# Tuning an antibody Fv against a PilZ domain-containing protein

The target is a PilZ domain-containing protein from Methylobacteriaceae. Its site spans strands, loops and a short helical stretch, with small nonpolar residues lying beside charged ones.

Target sequence: MGGGLPPKRRRMPYGMGQVRTGSDECDLTFTVDLIGVRRDATRGLQAGDVLEVDLVAGAGASTAVCRTTDGATVGALAAFRGLVSLLGCLGQGVRFEALIEDVGATRCTVTVTRAEA

Starting Fv: VH: QVQLQQSGPRLVRPSQTLSLTCAISGDSVSKLLVYWSWIRQSPSRGLEWLGRTDYLGSWFNDYAVSVKSRITVNPDTSRNQFTLQLNSVTPEDTALYYCARDYLSGDSTSGATTDYWGQGTLVTVSS VL: QSALTQPASVSGSPGQSITISCTGTSSDIDEYSYVNWYQQHPDKAPKVLLYEDSKRASGVSSRFSGSKSGNTASLTISGLQAEDQADYHCSSYDSSGEQVFGGGTKLTVL

Co-folded model of the target and the binder:
């Protein structure tokens, strides 16, 4: 009777992104909880689904959001180590994707990695 | 410092629309990772969250189930304010109305902190 | 009615400690949700006292402390002072993302 263990709910810093061979600073990997998770957008999502990571700008600042392929915003990437690097890479046009590790009505944990070209 | 200044009529007749405005200084209505909310207070129901608007690359709204069919909250970026419209009011909508800012903590996936409140507007719904 | 249950009133004498409880269902308060506390003096807007269960807002005395266990959050005020006489409201975000409040507690300092 394996599988199905509940996810850990401790709020801890996630690991730093990986740096690939060479000088490519955009080969990053993070596992983080999204904030501002939208219940309308999590309906029908499950672990293993892949979200797009998009840069968004507001008044005097930027952040990143995770969106479904239909363009629905699921939540924001904020307050984790490596966010500044991610935003810089997104601003350079580097693509990232977010793999859903766990999802509920107002909760979504993702692993963000550079998307393959 | 963030300040929220409310305005709007204080007497509304039953079946009409209650409209209130919240002007923001010291912050922007399009600030990322904040909510702009309306909350009301009455002796019978205490504090009651009505709804909010927020900007995260596009504008979003969330409304309390109890008022969802009658409420609209709109941002106005050119005037740096947001509004409440509550349609088809009854005397049960008589309350002290507050606008507020909710700040999203980086450690909370679904919660926020209501860290700034407007001065309050007592709205009476009566014939 | 209120989604969160608070006692309607609590009283204490200057210098004493009091605790105000706030109880919800598991959809309103659990290990993954945060509870905030707001103080409201007569004829004034509420102001945040505590956030994220136990963190004090800027300028709030260390006499105010908070905790959460199971589905119940608690606000404790030690060393009661006359100016602590006010209404106290707890709040959380439920599993659907709506903000919910307790019914409020009127604290009287005798």
């Amino acid at each position: 009777m394996g599988g199905g263990l509940p996810p850990k709910r401790r709020r801890m810093p996630y690991g730093m992104g990986q740096v690939r061979t060479g000088s490519d600073e955009c080969d990053l990997t993070f596992t983080v909880d999204l904030i501002g998770v939208r219940r309308d957008a999590t309906r029908g999502l499950q672990a293993g689904d892949v979200l797009e990571v998009d840069l968004v700008a507001g008044a005097g600042a930027s952040t990143a959001v995770c969106r479904t392929t239909d363009g629905a915003t699921v939540g924001a990437l904020a307050a984790f180590r490596g966010l500044v690097s991610l935003l810089g890479c997104l601003g350079q046009g580097v693509r990232f994707e977010a793999l859903i590790e766990d999802v509920g009505a107002t909760r979504c944990t993702v692993t963000v990695t550079r998307a393959e070209a | 410092q963030v300040q929220l200044q409310q305005s709007g009529p204080r007497l509304v007749r039953p079946s009409q629309t209650l409209s209130l405005t919240c002007a923001i200084s010291g912050d922007s209505v399009s600030k990322l990772l904040v909510y702009w909310s309306w909350i009301r207070q009455s002796p019978s129901r205490g504090l009651e969250w009505l709804g909010r608007t927020d900007y995260l690359g596009s504008w979003f709204n969330d409304y309390a189930v109890s008022v969802k069919s009658r409420i609209t909250v709109n941002p106005d970026t050119s005037r740096n304010q947001f509004t409440l419209q509550l349609n088809s009011v009854t005397p049960e909508d008589t309350a002290l109305y507050y606008c507020a800012r909710d700040y999203l903590s980086g450690d909370s996936t679904s919660g926020a902190t209501t860290d700034y409140w407007g001065q309050g507007t007592l709205v009476t719904v009566s014939s | 009615q209120s989604a969160l249950t608070q006692p309607a009133s609590v009283s204490g004498s200057p210098g004493q400690s009091i605790t105000i409880s706030c109880t919800g269902t598991s959809s309103d308060i659990d290990e993954y949700s945060y509870v905030n506390w707001y103080q409201q003096h007569p004829d004034k807007a509420p102001k945040v006292l505590l956030y994220e269960d136990s963190k004090r807002a800027s300028g709030v005395s260390s006499r105010f402390s908070g905790s959460k266990s199971g589905n119940t959050a608690s606000l404790t005020i030690s060393g009661l002072q006359a100016e602590d006489q006010a209404d106290y409201h707890c709040s959380s975000y439920d599993s659907s993302g709506e903000q919910v409040f307790g019914g409020g507690t009127k604290l009287t300092v005798l």

Every structure here is predicted, and every outcome comes from comparing modelled interfaces, so nothing is measured. H: and L: mark the antibody's heavy and light chains, unprefixed residues belong to the target, and numbering is sequential along each chain.

At the start, H:L32 rests against A57, G58, S62 and T63, H:L33 against I35, and H:L56 against V65 and A76. H:D54 and H:D62 form salt bridges with R38. Each trial mutates the working design, meaning the best one so far.

## CDR-H1 and its neighboring loops

Under trial 1's H:L33H, H:G57A and H:S105N, predicted affinity goes down sharply. Beforehand, H:L33 leans on I35, H:G57 grazes V56 and R67, and H:S105 has no steady partner. The mutant cannot be placed with confidence, so there are no new contacts to read. A polar histidine may suit I35 poorly, but the other mutations could also be responsible.

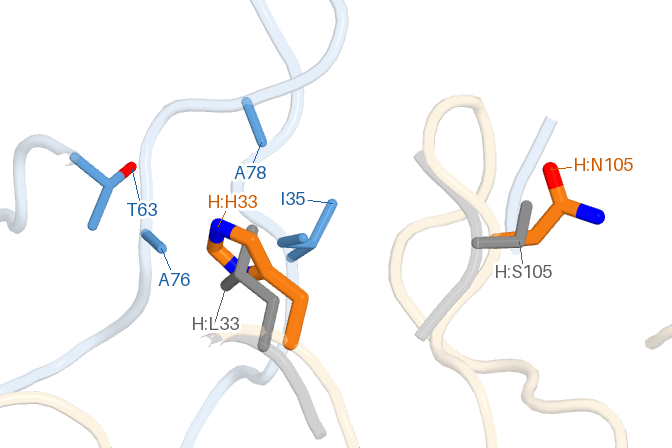
H:L33H and H:S105N near I35, T63, A76 and A78, with old side chains gray, new ones orange and target residues blue. Dashes in these pictures mark polar contacts in a single prediction; a bond that most other predictions lack is treated as absent in the text.

Let's talk about trial 2: H:L32F, H:G106W and L:Y32P. The set hurts predicted binding and is dropped. H:F32 keeps the leucine's partners and adds A61, while H:W106 in CDR-H3 lies against Y14 and A79, where glycine only skims I35 and A79. In CDR-L1, proline loses the tyrosine's contact with R9. The added aromatic surface may not repay that loss, or may itself fit badly.

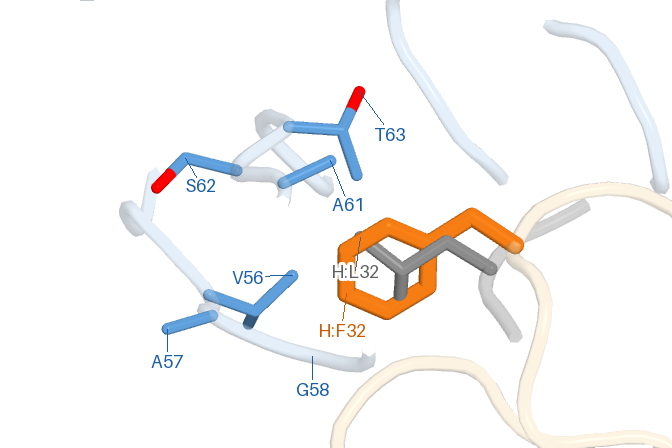
H:L32F beside A57, G58, A61, S62 and T63.

## CDR-H2, CDR-H3 and the light-chain loops

Trial 3's H:Y55W, H:T109S and L:E31Y, compared with the working design, are predicted to enhance affinity, and all are carried forward. In CDR-H2, H:Y55 only brushes A57 and G58, whereas tryptophan hydrogen bonds to the A57 backbone. H:S109 trades threonine's packing against D33 for light contact with L34, I35, V37, T106 and R107. Neither L:E31 nor L:Y31 engages the target steadily. The new hydrogen bond is a plausible source of the gain, though it is never tested alone.

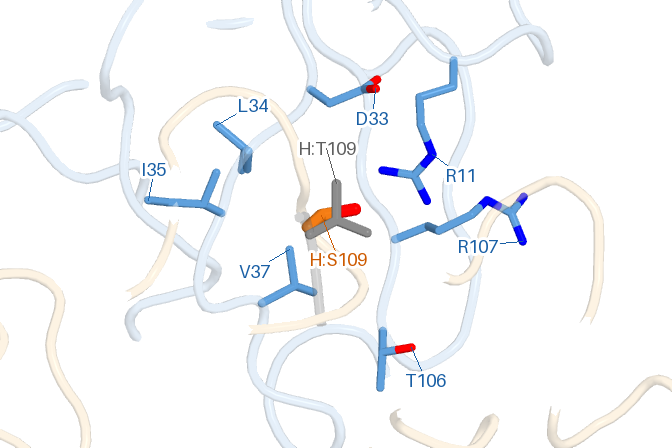
H:T109S among D33, L34, I35, V37, T106 and R107.

With H:D107S and L:I29V in trial 4, modelled affinity goes up, and both join the working design. H:D107 grazes R11, while the serine grazes D33 and I35. Neither L:I29 nor L:V29 holds a target contact. Removing a negative charge near D33 may help, but such faint contacts explain little.

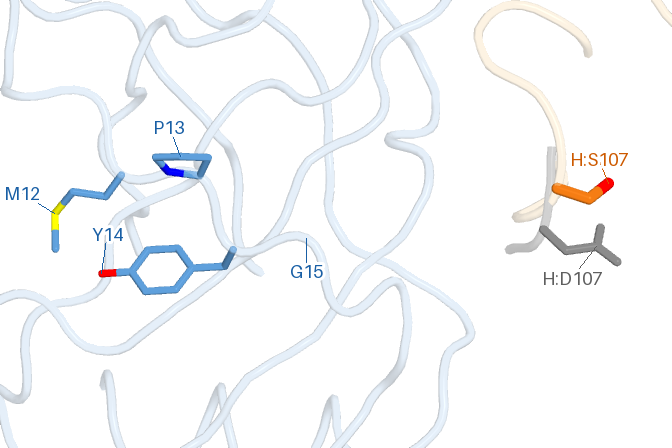
H:D107S with M12, P13, Y14 and G15.

Now take trial 5, H:S107F with L:G97E. It badly hurts predicted binding and is discarded. Despite its size, the phenylalanine only skims D33, L34 and I35, little more than serine does. In CDR-L3, the glutamate presses against T106, which glycine hardly reaches. H:R52 also ends up near R38, bringing positive charges together. Crowding by either larger side chain is a possible cause.

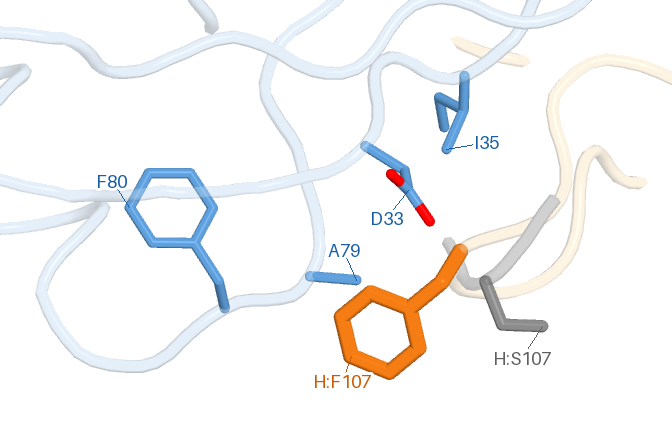
H:S107F near D33, I35, A79 and F80.

Relative to the working design, trial 6's H:Y35G, H:S107D and L:S95H are predicted to reduce affinity greatly, so none stays. H:G35 loses the tyrosine's slight touch on G36, and H:D107 puts an acid near D33. L:H95 gives up the serine's backbone hydrogen bond to R39 and merely brushes A105 and T106. The pose shifts, and H:L33 now meets A78. Lost ring support, charge repulsion and the missing bond could each contribute.

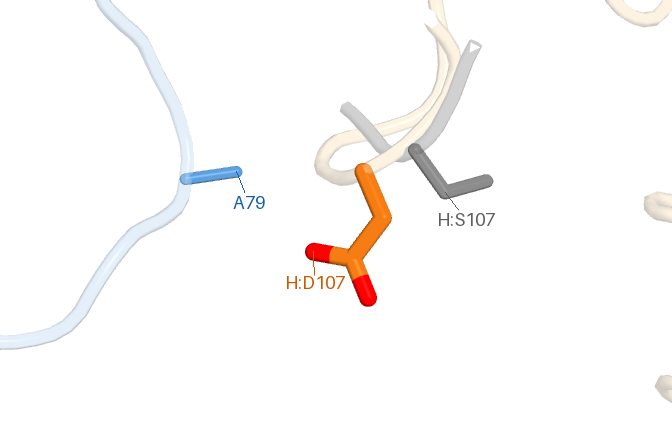
H:S107D shown with A79.

Under trial 7's H:S30T, H:S109T and L:S95I, computed affinity holds about steady, and the working design stands. H:T30 keeps the backbone hydrogen bond with A59, and L:I95 keeps the one to R39. These bonds use the antibody's main chain, which probably explains the tolerance. H:T109 settles against D33, whereas serine in the working design rests on R107.

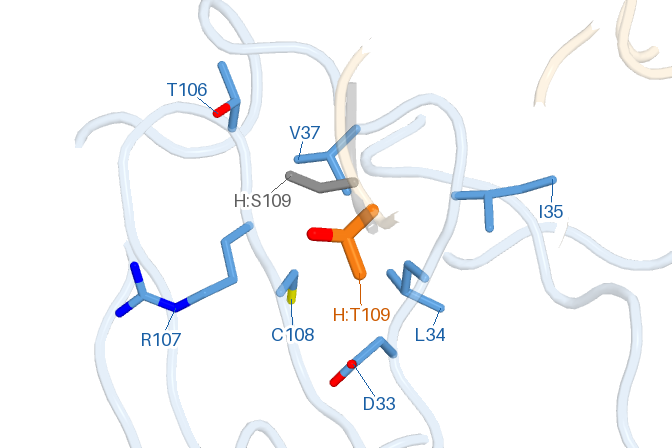
H:S109T surrounded by D33, L34, I35, V37, T106 and R107.

Let's look at trial 8, H:S105I with L:Y32E. It makes no real difference to predicted binding and is not kept. The isoleucine just reaches I35 and A79, where serine has no steady contact. L:Y32 no longer holds R9 in the working design, and glutamate finds no partner either. H:R52 again approaches R38, so that approach alone seems unlikely to explain trial 5.

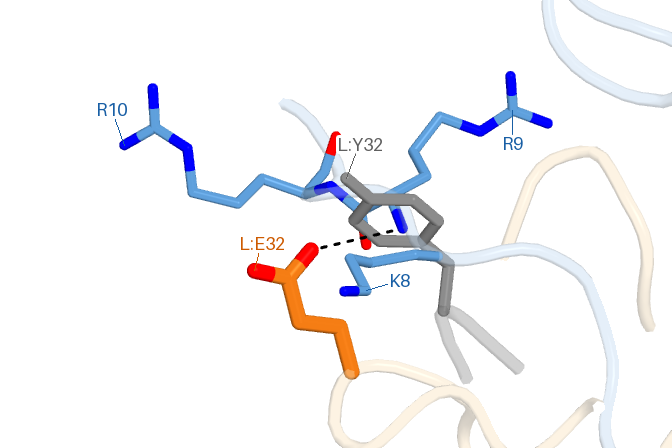
L:Y32E near K8, R9 and R10, with the old binder laid onto the new pose.

Trial 9's H:S109T and L:Y32F, compared with the working design, are predicted to roughly preserve affinity, and neither is adopted. This time threonine keeps R107, adds D33 and L34, and hydrogen bonds with the backbones of V37 and T106. L:S96 moves against R39, while L:F32 stays as unengaged as the tyrosine. The richer contacts bring no clear gain, for reasons the model leaves open.

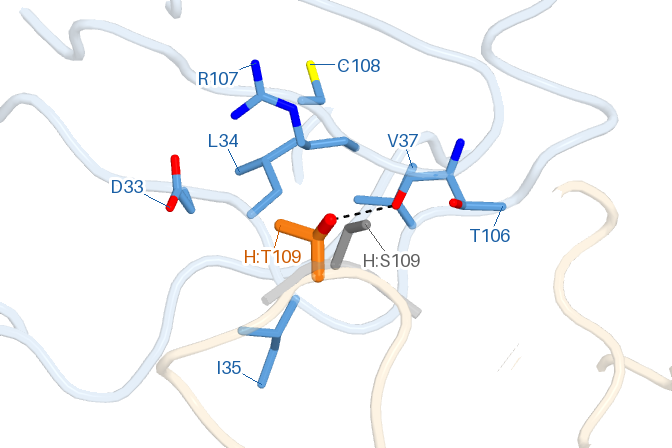
H:S109T with D33, L34, V37, T106 and R107.

## Around I35 and R107

With H:L33I, H:Y35F and H:G106P in trial 10, expected affinity goes down, and the set is dropped. H:I33 still meets I35, H:F35 grazes R38 instead of G36, and H:P106 sits against A79, where glycine only brushes I35. The pose shifts: H:D62 switches its salt bridge from R38 to R39, and L:E98 also pairs with R39. Proline may restrict a loop that needs glycine's freedom, though the other changes could matter too.

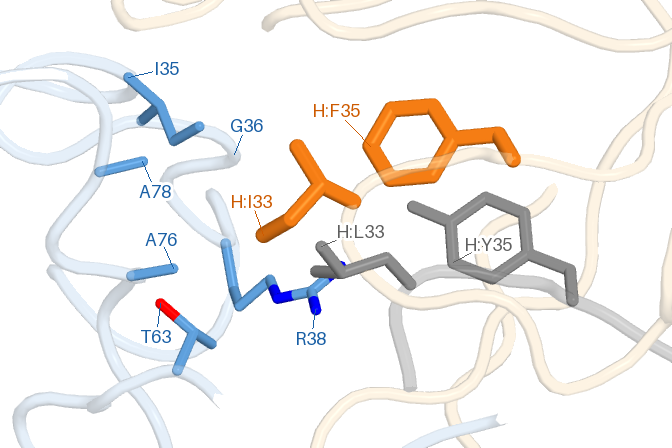
H:L33I and H:Y35F near I35, G36, R38 and A78.

Consider trial 11, H:G106W with H:S109E. It hurts modelled binding and is left behind. Tryptophan again reaches Y14 and A79, while glutamate turns the serine's packing against R107 into glancing contact with T106 and R107. No salt bridge forms despite the nearby arginine. Every set that replaces H:G106 loses ground, which suggests that glycine suits this loop, without isolating its effect.

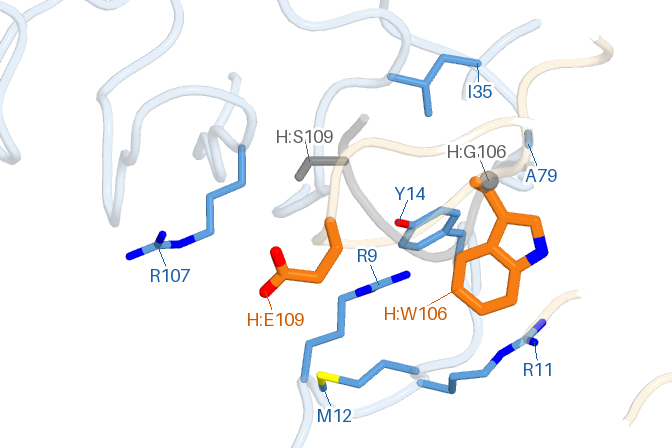
H:S109E and H:G106W with Y14, I35, A79 and R107, the old binder laid onto the new pose.

Against the working design, trial 12's H:S109D and H:S110D are predicted to reduce affinity, so both serines stay. H:D109 leaves R107 for R9, and H:D110 loses the backbone hydrogen bond with T106, only skimming R9 and R11. Elsewhere, L:Y31 meets the target's L5, H:R52 nears R38, and H:D62 loses its R38 salt bridge. The acids may pull CDR-H3 toward the target's arginine-rich N-terminal stretch and away from better partners.

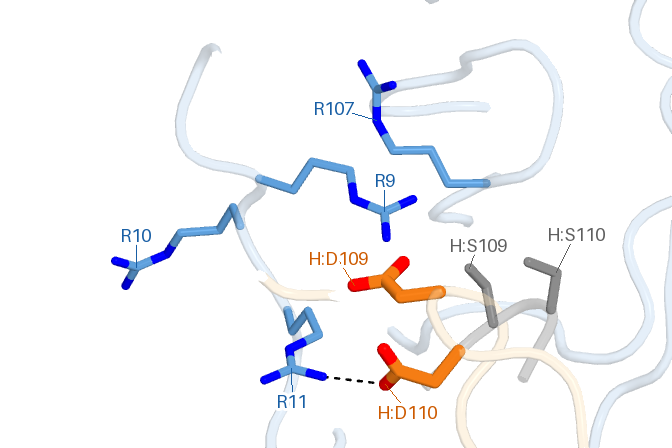
H:S109D and H:S110D near R9, R10, R11 and R107, with the old binder overlaid on the new pose.

Under trial 13's H:L33Q and L:S96D, predicted affinity falls, and the working design is unchanged. Glutamine keeps the I35 contact and adds a hydrogen bond to the L77 backbone. L:D96 lies against R39, which serine only grazes. The contacts alone do not explain the loss. As with histidine in trial 1, stripping water from a polar side chain beside I35 may cost more than it returns.

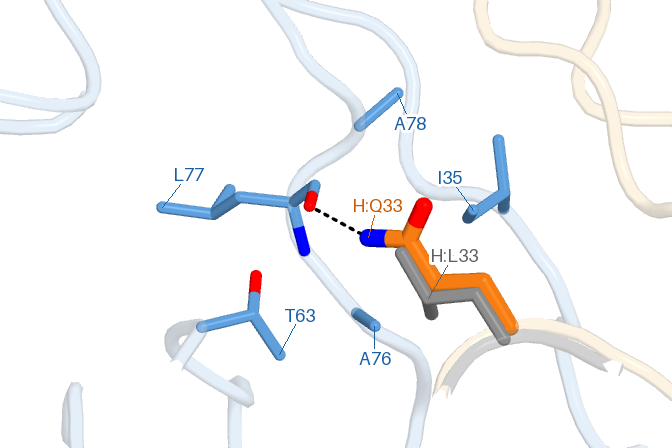
H:L33Q among I35, T63, A76, L77 and A78.

## The stretch from G36 to D40

Let's talk about trial 14, H:Y35W with H:F60H. It helps predicted binding, and both mutations are kept. H:W35 brushes G36 just as tyrosine does. H:F60 lies against R38 and T73, while histidine keeps R38 and reaches D40, making a hydrogen bond that phenylalanine's ring cannot. H:S58 gains a backbone hydrogen bond to R38, H:L33 adds A78, and H:L56 adds T73.

A polar ring plausibly suits this charged patch, although the tryptophan may share the credit. H:D62 loses its R38 salt bridge here too, so that pairing appears dispensable.

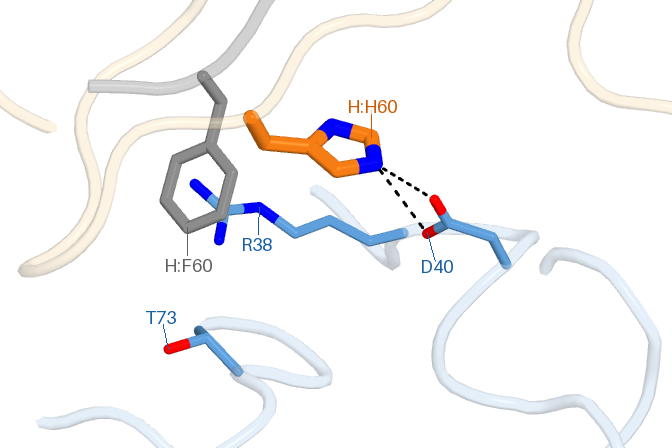
H:F60H beside R38, D40 and T73.

## The interface as a whole

The best design comes from trial 14 and carries H:Y35W, H:Y55W, H:F60H, H:D107S, H:T109S, L:I29V and L:E31Y. It is predicted to bind far better than the start, and its interface is modelled with confidence.

Final Fv: VH: QVQLQQSGPRLVRPSQTLSLTCAISGDSVSKLLVWWSWIRQSPSRGLEWLGRTDWLGSWHNDYAVSVKSRITVNPDTSRNQFTLQLNSVTPEDTALYYCARDYLSGSSSSGATTDYWGQGTLVTVSS VL: QSALTQPASVSGSPGQSITISCTGTSSDVDYYSYVNWYQQHPDKAPKVLLYEDSKRASGVSSRFSGSKSGNTASLTISGLQAEDQADYHCSSYDSSGEQVFGGGTKLTVL

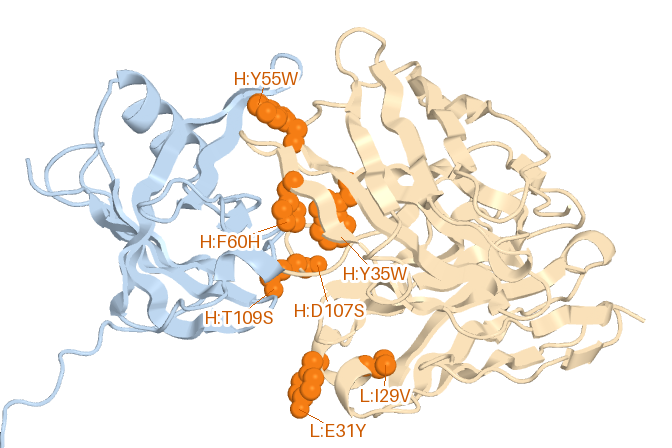
The whole final complex, with the target pale blue, the binder pale orange and side chains that differ from the start as orange spheres.

On the target's nonpolar surface, the predictions favor leucines: H:L32 against A57, G58 and A61 to T63, H:L33 against I35 and A78, and H:L56 against V65, T73, G75 and A76. Beside them, H:W55 offers a hydrogen bond to the A57 backbone.

Around R38 to D40, they favor acids and hydrogen-bonding groups. H:D54 pairs with R38, H:D62 and L:E98 pair with R39, H:S58 bonds to R38 and T73, and H:H60 bonds to D40. The backbones of H:Y63 and L:S96 also hold R39. Several of these positions are never mutated, so their roles rest on the modelled contacts alone.

In CDR-H3, the predictions favor small, neutral residues: H:G106, H:S107, H:S109 (or threonine) along V37 and R107, and H:S110 against T106. They disfavor designs with acids or bulky rings in that stretch, proline for H:G106, a polar replacement for H:L33, or glycine in place of the ring at H:W35. Because the mutations always come in groups, each of these preferences is an inference.